# Minibinder design against a Bacteroidota HPt domain-containing protein

Target sequence: MNSGANHNHFAFSHPFNDQYINELYDNDPILIDETFGDVIREYSPMLQDVFVCYRAGDIRALRSAIHRIKPLLGYVGLTSIQSECQQFESNCERDVFPSLHDDFATLSANLTSAKALIEGEKARLEAFLNSR

Starting binder: SLEELVSEAESLMSRLRSLASSGEATRDTVRSLKRELIRLFFRHYSDSDDDDEESDFFDIRKRFIKDFNEVAASLFDDD

Co-folded model of the target and the binder:
Amino acid sequence: MNSGANHNHFAFSHPFNDQYINELYDNDPILIDETFGDVIREYSPMLQDVFVCYRAGDIRALRSAIHRIKPLLGYVGLTSIQSECQQFESNCERDVFPSLHDDFATLSANLTSAKALIEGEKARLEAFLNSR
Amino acid sequence: SLEELVSEAESLMSRLRSLASSGEATRDTVRSLKRELIRLFFRHYSDSDDDDEESDFFDIRKRFIKDFNEVAASLFDDD
């Protein structure tokens, strides 16, 4: 349970970038909670498109799918994964498939786990909002 | 397009300023407007495939969110 003296403060836990989130939303936890909900609803179809494009071997389509999912990670403060998306897009412009397979395995694992991370952090935030 | 985004964001800012000047702004109505603004940027960015517009988009978003927050802060003591 939260401390009664300080339960009006919520800090986003690692791997969420707490400072980035609070700067973007001006410390408005209700707005952040609603935005997390919006991202959760959009995330799975976009992730499915990423895997469809990868399995098709279509580098240009894959780059586009990564470009589309990238901002969702930013809106919820998963800035390290957002940066991985940016780096992978750059690699798609420059590299050949053998070097992309390892990069994609890493990125896709992080993208796949991100939905549960977002849902768990939203649940933490909702508990905080309900305790105030 | 960025032009459509700016036009819609300016309309939201006009609504905020109207609520402020009429004295009808509440924490709930201001929060609802801020949510509309964030969702406008989210939908526009999600629909765009144009990498060349990305830097301009983030600059525009930052400006509008900053402007919104400045007006909203002037209305309430404990943001």
């Amino acid at each position: 349970m939260n401390s009664g003296a300080n339960h009006n403060h919520f800090a986003f836990s690692h791997p969420f970038n707490d400072q980035y989130i609070n700067e973007l939303y001006d410390n408005d936890p209700i707005l952040i909670d609603e935005t997390f909900g919006d991202v959760i609803r959009e995330y799975s179809p976009m992730l499915q498109d990423v895997f469809v494009c990868y399995r098709a071997g279509d580098i240009r389509a894959l780059r586009s799918a990564i470009h589309r999912i990238k901002p969702l990670l930013g809106y919820v403060g998963l800035t390290s994964i957002q940066s991985e998306c940016q780096q992978f897009e750059s690699n798609c412009e420059r590299d050949v498939f053998p070097s992309l397979h390892d990069d994609f395995a890493t990125l896709s694992a992080n993208l796949t786990s991100a939905k549960a991370l977002i849902e768990g952090e939203k649940a933490r935030l909702e508990a905080f909002l309900n305790s105030r | 397009s960025l032009e459509e985004l700016v036009s819609e964001a300016e309309s939201l800012m006009s609504r905020l300023r109207s609520l402020a000047s009429s004295g009808e702004a509440t924490r709930d109505t201001v929060r609802s407007l801020k949510r509309e603004l964030i969702r406008l940027f989210f939908r526009h960015y999600s629909d765009s495939d144009d990498d060349d517009e990305e830097s301009d988009f983030f600059d525009i978003r930052k400006r509008f969110i900053k402007d919104f927050n400045e007006v909203a802060a002037s209305l309430f003591d404990d943001d």

All structures here are predicted, and every binding outcome is computed from them rather than measured.

## 1. D49F

Introducing D49F into the binder leaves its predicted affinity about the same. Asp49, in a loop, only grazes target Arg68, and the phenylalanine finds no steady partner. The starting binder remains the current lead.

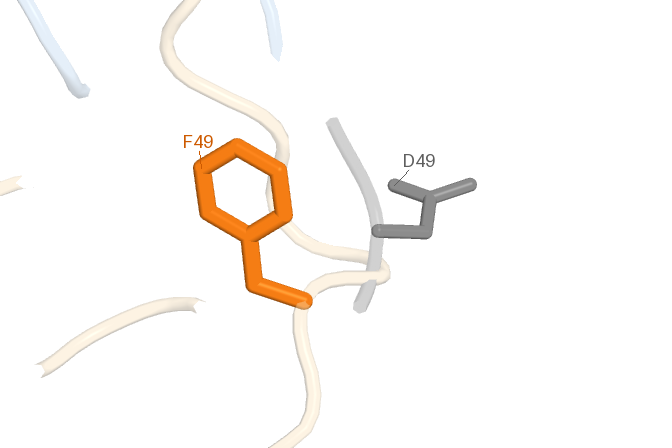
D49F with the old binder overlaid on the new pose and no target residue near enough to draw; close-ups show old side chains in gray, new ones in orange and target residues in blue. In every panel, a dashed line is a polar contact in that particular model; the text counts only contacts that most of the models share.

## 2. F58Y/R61F

On this prediction, F58Y/R61F would make binding stronger. Both sites are in helix 3. Phe58 has no steady contact, while Tyr58 brushes target Tyr20, Pro71, Gly74 and Gln82. Phe61 keeps the arginine's packing on target Tyr75 and adds Leu24. An aromatic ring plausibly suits this nonpolar patch better than a charge, though neither mutation is tested alone. The pair becomes the current lead.

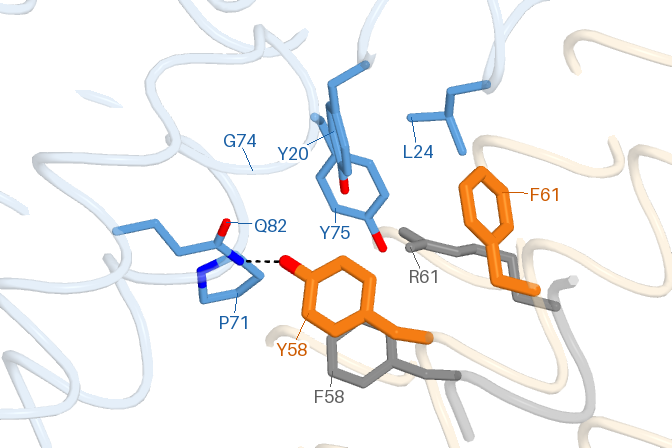
F58Y/R61F with target Tyr20, Leu24, Pro71, Gly74, Tyr75 and Gln82.

## 3. I38A

Under the I38A variant, the modelled interaction is strongly favoured. Ile38, in helix 2, packs on target Tyr25 and Leu31, and alanine keeps only Leu31. Elsewhere, binder Lys34 gains a salt bridge to target Asp28, and binder Phe57 and Tyr58 reach target Tyr75 and Leu24 respectively, although some other packing is lost. The smaller side chain may let the helices seat better. I38A is carried forward.

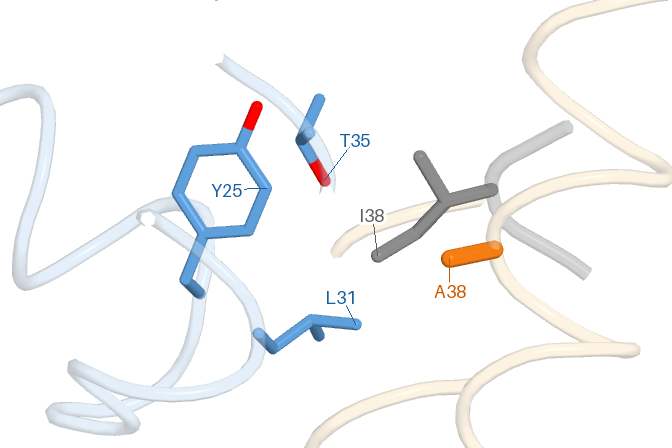
I38A with target Tyr25, Leu31 and Thr35.

## 4. F61W

In the model, F61W renders the binder about as sticky toward the target as before. Phe61 now rests on target Leu24 and Tyr25. Tryptophan keeps both, reaches Leu31 and hydrogen bonds to the Leu24 backbone. The site appears to accept either ring, and Phe61 stays.

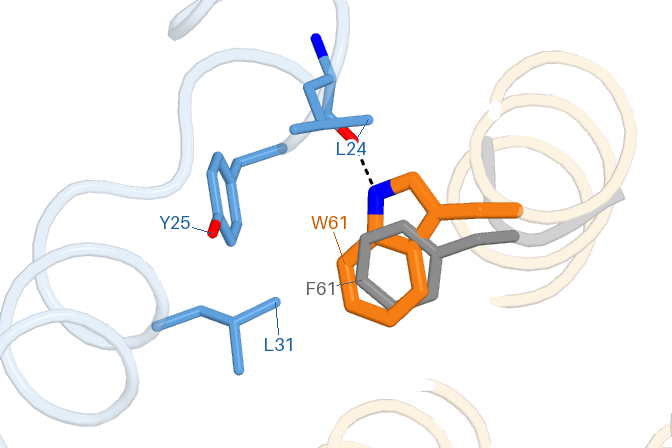
F61W with target Leu24, Tyr25 and Leu31.

## 5. R31Q

The R31Q variant is predicted to bind about as tightly as the current lead. Arg31, in helix 2, forms a salt bridge with target Asp28 and packs on Ile30, whereas glutamine only skims Ile30 and Leu31. That bridge seems dispensable here, but the lead keeps Arg31.

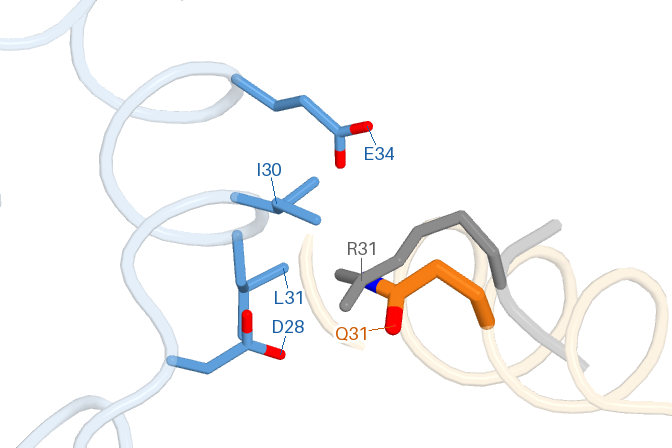
R31Q with target Asp28, Ile30, Leu31 and Glu34.

## 6. F42L

F42L is a probable improvement in the prediction. Phe42, in helix 2, packs on target Asp38, Val39, Glu42, Leu72 and Tyr75. Leucine gives up Glu42 and a backbone hydrogen bond to Tyr75 but keeps the rest, and binder Arg39 settles against target Asp38. A smaller nonpolar side chain may fit this site more comfortably. F42L joins the lead.

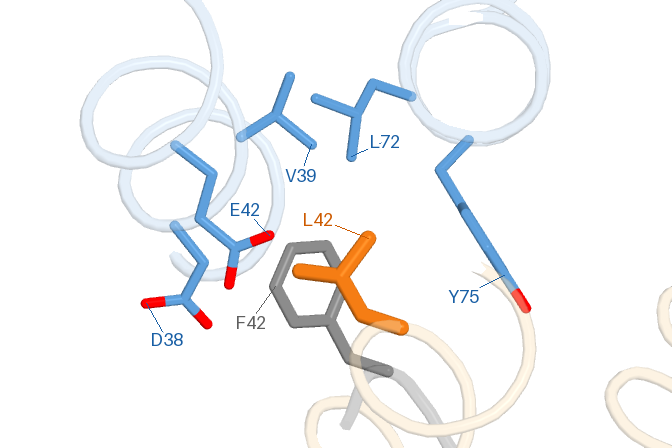
F42L with target Asp38, Val39, Glu42, Leu72 and Tyr75.

## 7. A73R

Introducing A73R raises the binder's predicted affinity. Ala73, in helix 3, has no steady contact, but the long, positive arginine reaches Asp26 in a target loop, taking over a salt bridge from binder Lys66. Binder Asn69 also gains a hydrogen bond to target Asp28, while binder Arg31 switches from Asp28 to Glu34. Better pairing with this acidic stretch probably explains the gain, and A73R is kept.

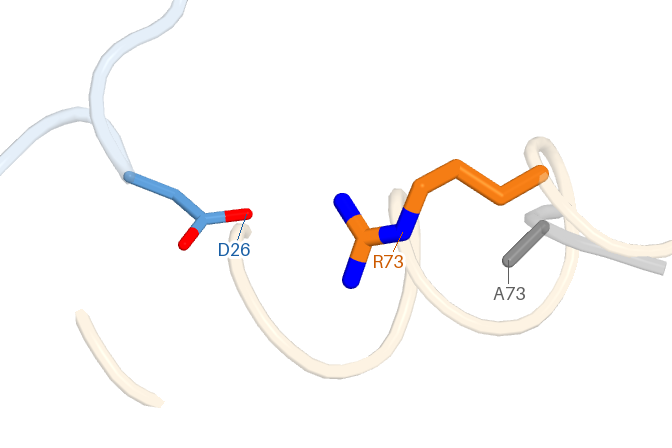
A73R with target Asp26.

## 8. R31T/L40M

On this prediction, R31T/L40M would make binding much weaker. Arg31's contacts with target Ile30 and Glu34 give way to a glancing touch on Asp28. Position 40, also in helix 2, has no steady contact with either side chain. The pose shifts, and binder Arg35 leaves target Glu34 and Asp38 for Asp28, Ile30 and Leu31. Threonine is the likelier cause, but this pair cannot establish that. Neither mutation is kept.

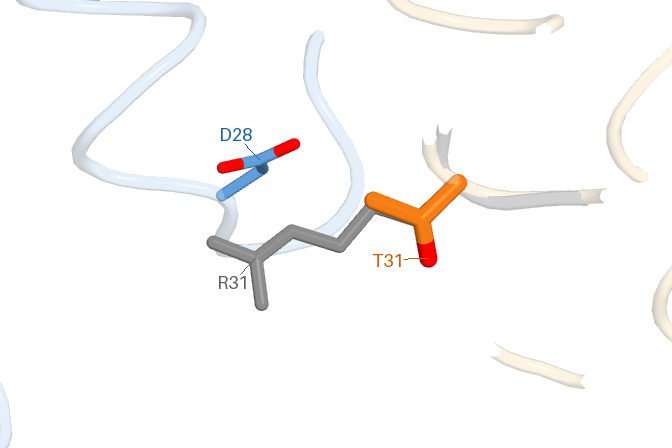
R31T with target Asp28, the old binder overlaid on the new pose.

## 9. S46A/D77A

Under S46A/D77A, the computed interaction is essentially unaffected. Ser46, at the end of helix 2, lightly touches target His67, and alanine lightly touches Met46 and Arg68. Loop position 77 has no steady contact before or after. Little is gained or lost, and the lead is unchanged.

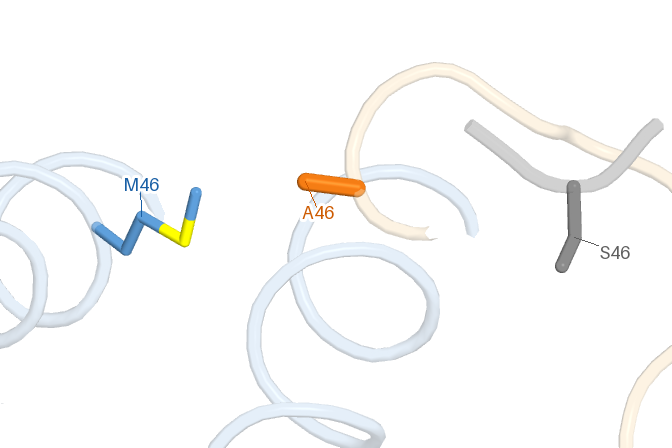
S46A with target Met46, the old binder overlaid on the new pose.

## 10. Y45I/E54I

In the model, Y45I/E54I makes the binder stickier toward the target. Tyr45, in helix 2, has no steady contact in the lead, while Ile45 packs on target Pro71 and makes a backbone hydrogen bond to Arg68. In helix 3, Ile54 trades the glutamate's salt bridge with target Lys70 for packing on His67 and Arg68. Even charged residues offer nonpolar surface, and covering it may be worth more than the bridge. Binder Arg31 also returns to target Asp28. Both mutations enter the lead, their separate effects unknown.

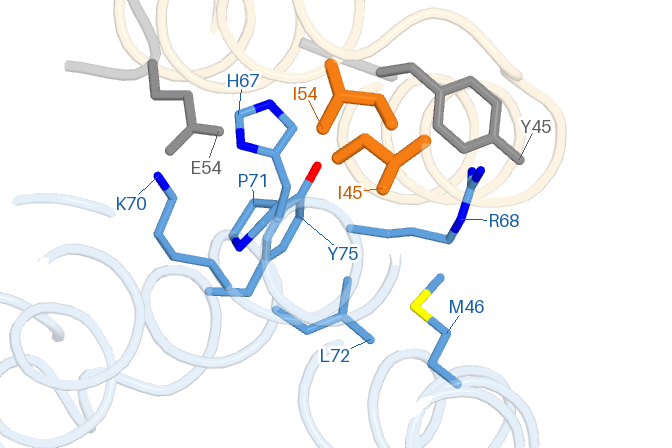
Y45I/E54I with target Met46, His67, Arg68, Lys70, Pro71, Leu72 and Tyr75.

## 11. A38S

The A38S variant is expected to bind about as tightly as the current lead. Alanine and serine make the same backbone hydrogen bond to target Tyr75. Together with I38A, this suggests that small size matters more than polarity here. Ala38 stays.

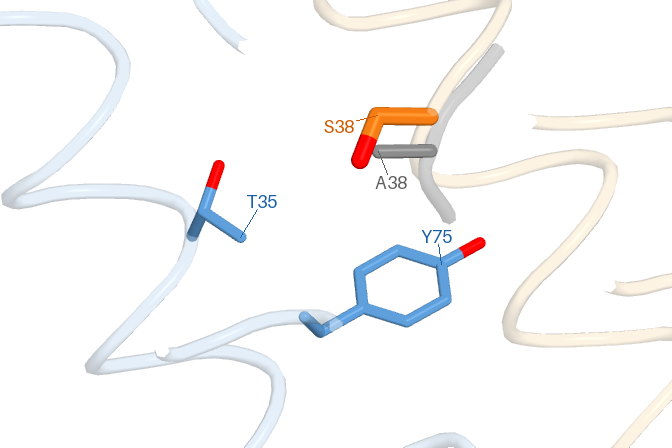
A38S with target Thr35 and Tyr75.

## 12. R31T

R31T alone is a probable large impairment in the prediction. Arg31 bridges to target Asp28 and packs on Ile30 and Leu31, while threonine holds no steady contact. Binder Arg35 and Arg39 also lose target Asp38, and binder Ala38 loses its bond to target Tyr75. Since glutamine was tolerated in an earlier lead, the cause may be this wider loosening of helix 2 rather than charge alone. Arg31 stays.

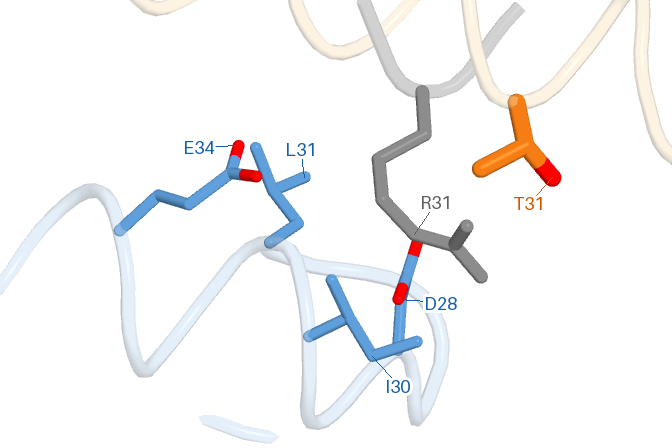
R31T with target Asp28, Ile30, Leu31 and Glu34.

## 13. R31T/S55D

Introducing R31T/S55D keeps predicted affinity near that of the current lead. This time Thr31 hydrogen bonds to target Asp28 and packs on Leu31, partly replacing the arginine. In helix 3, Asp55 keeps the serine's hydrogen bond to target His67. S55D appears to offset the cost of R31T, but its own contact does not explain how. The lead is unchanged.

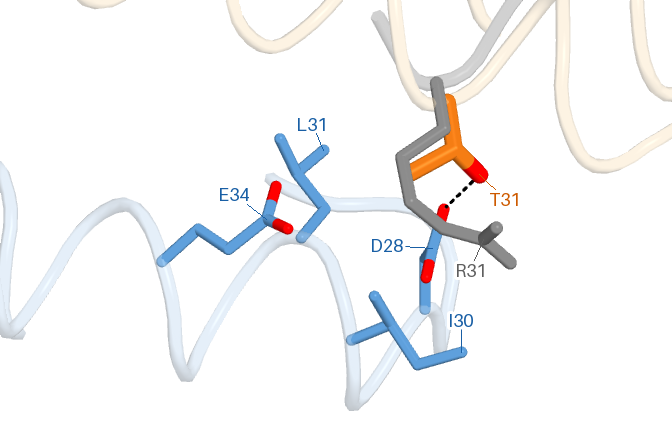
R31T with target Asp28, Ile30, Leu31 and Glu34.

## 14. R35W/L42F

On this prediction, R35W/L42F would make binding far weaker. In the lead, Arg35 in helix 2 packs on target Glu34 and bridges to Asp38, and Leu42 sits against target Val39, Leu72 and Tyr75. The variant cannot be placed reliably on the target, so its contacts are unknown. Earlier leads accommodated Phe42, which casts suspicion on the bulky, uncharged tryptophan without proving it responsible. Both are dropped.

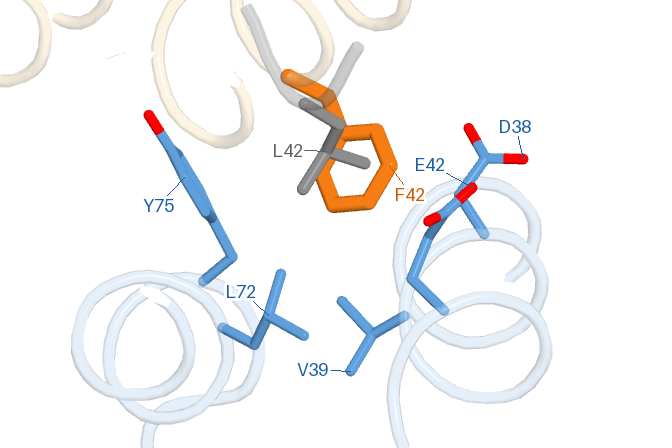
L42F with target Asp38, Val39, Glu42, Leu72 and Tyr75.

## 15. Y58M

Under Y58M, the modelled interaction is little changed. Tyr58 now packs on target Pro71, Gly74 and Tyr75, and hydrogen bonds to Tyr20 and the Gly74 backbone. Methionine loses those bonds and packs on Leu24 and Tyr75, so nonpolar contact may be enough here. Tyr58 stays.

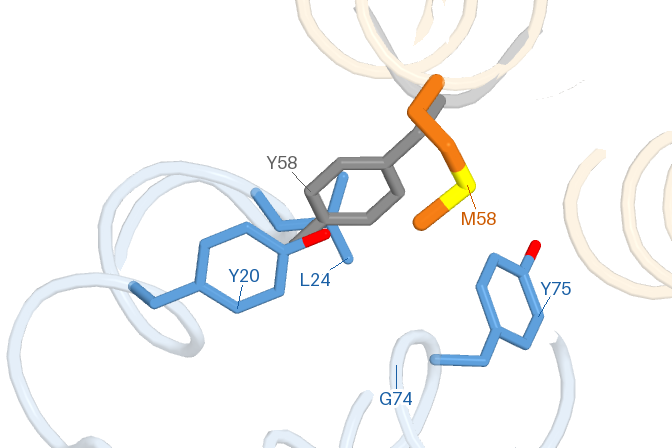
Y58M with target Tyr20, Leu24, Gly74 and Tyr75, the old binder overlaid on the new pose.

## 16. R35E

In the model, R35E leaves the binder less sticky toward the target. The salt bridge to target Asp38 disappears, and the glutamate sits beside the equally negative Glu34. Binder Arg39 picks up both acids, but binder Arg31 loses target Asp28 and Leu31. Charge repulsion is a likely contributor, and Arg35 stays.

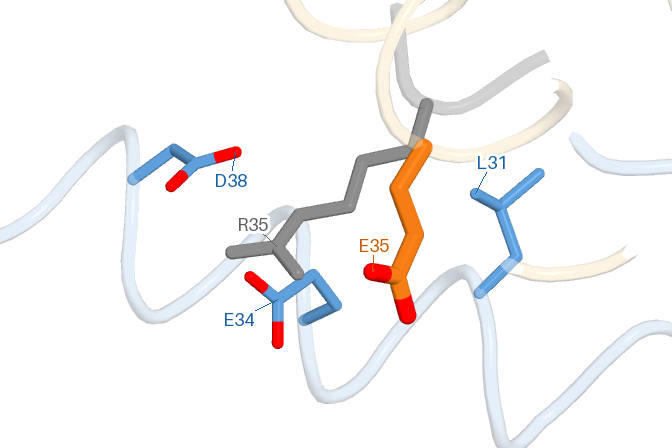
R35E with target Leu31, Glu34 and Asp38.

## 17. S55H/N69M

The S55H/N69M variant is predicted to bind much less tightly than the current lead. His55 retains a hydrogen bond to target His67, now through its backbone. Met69, in helix 3, still packs on target Asp26 but loses the asparagine's hydrogen bond to the Leu24 backbone. Binder Asp51 and Ile65 also lose packing on target Ser64 and Tyr25 respectively. Either larger side chain could be disturbing helix 3, and neither is kept.

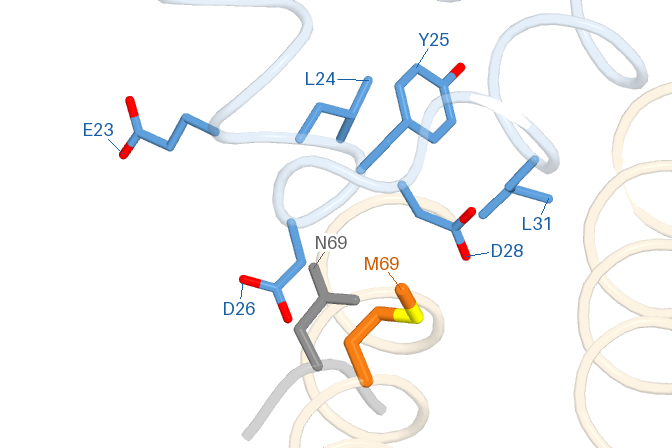
N69M with target Glu23, Leu24, Tyr25, Asp26, Asp28 and Leu31.

## Best design and target preferences

The best design is variant 10, carrying I38A/F42L/Y45I/E54I/F58Y/R61F/A73R. Its interface is confidently modelled, and it is predicted to bind far better than the starting binder.

Final sequence: SLEELVSEAESLMSRLRSLASSGEATRDTVRSLKRELARLFLRHISDSDDDDEISDFYDIFKRFIKDFNEVARSLFDDD

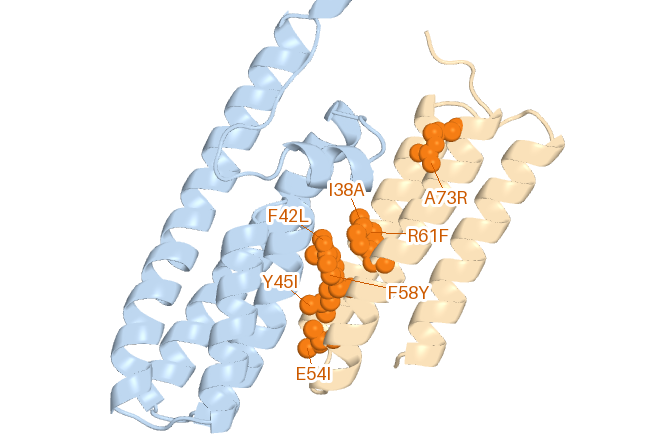
The final complex, with the target in pale blue, the binder in pale orange and side chains that differ from the start as orange spheres.

The predictions favour nonpolar packing through binder helices 2 and 3. Position 38 does best small, as alanine or serine, and position 42 prefers leucine to phenylalanine against target Val39, Leu72 and Tyr75. Tyrosine or methionine at 58 and phenylalanine or tryptophan at 61 cover the patch around target Leu24 and Tyr75. Isoleucines at 45 and 54, tested only together, suit the surface around target His67, Arg68 and Pro71.

Along the target's acidic side, the predictions favour binder arginines: 35 against Glu34 and Asp38, 73 against Asp26 and, less strictly, 31 against Asp28. They disfavour isoleucine at 38, glutamate at 35, threonine at 31 without S55D, and the pairs R35W/L42F and S55H/N69M. The mutations tried at peripheral binder positions 46, 49 and 77 bring no predicted gain.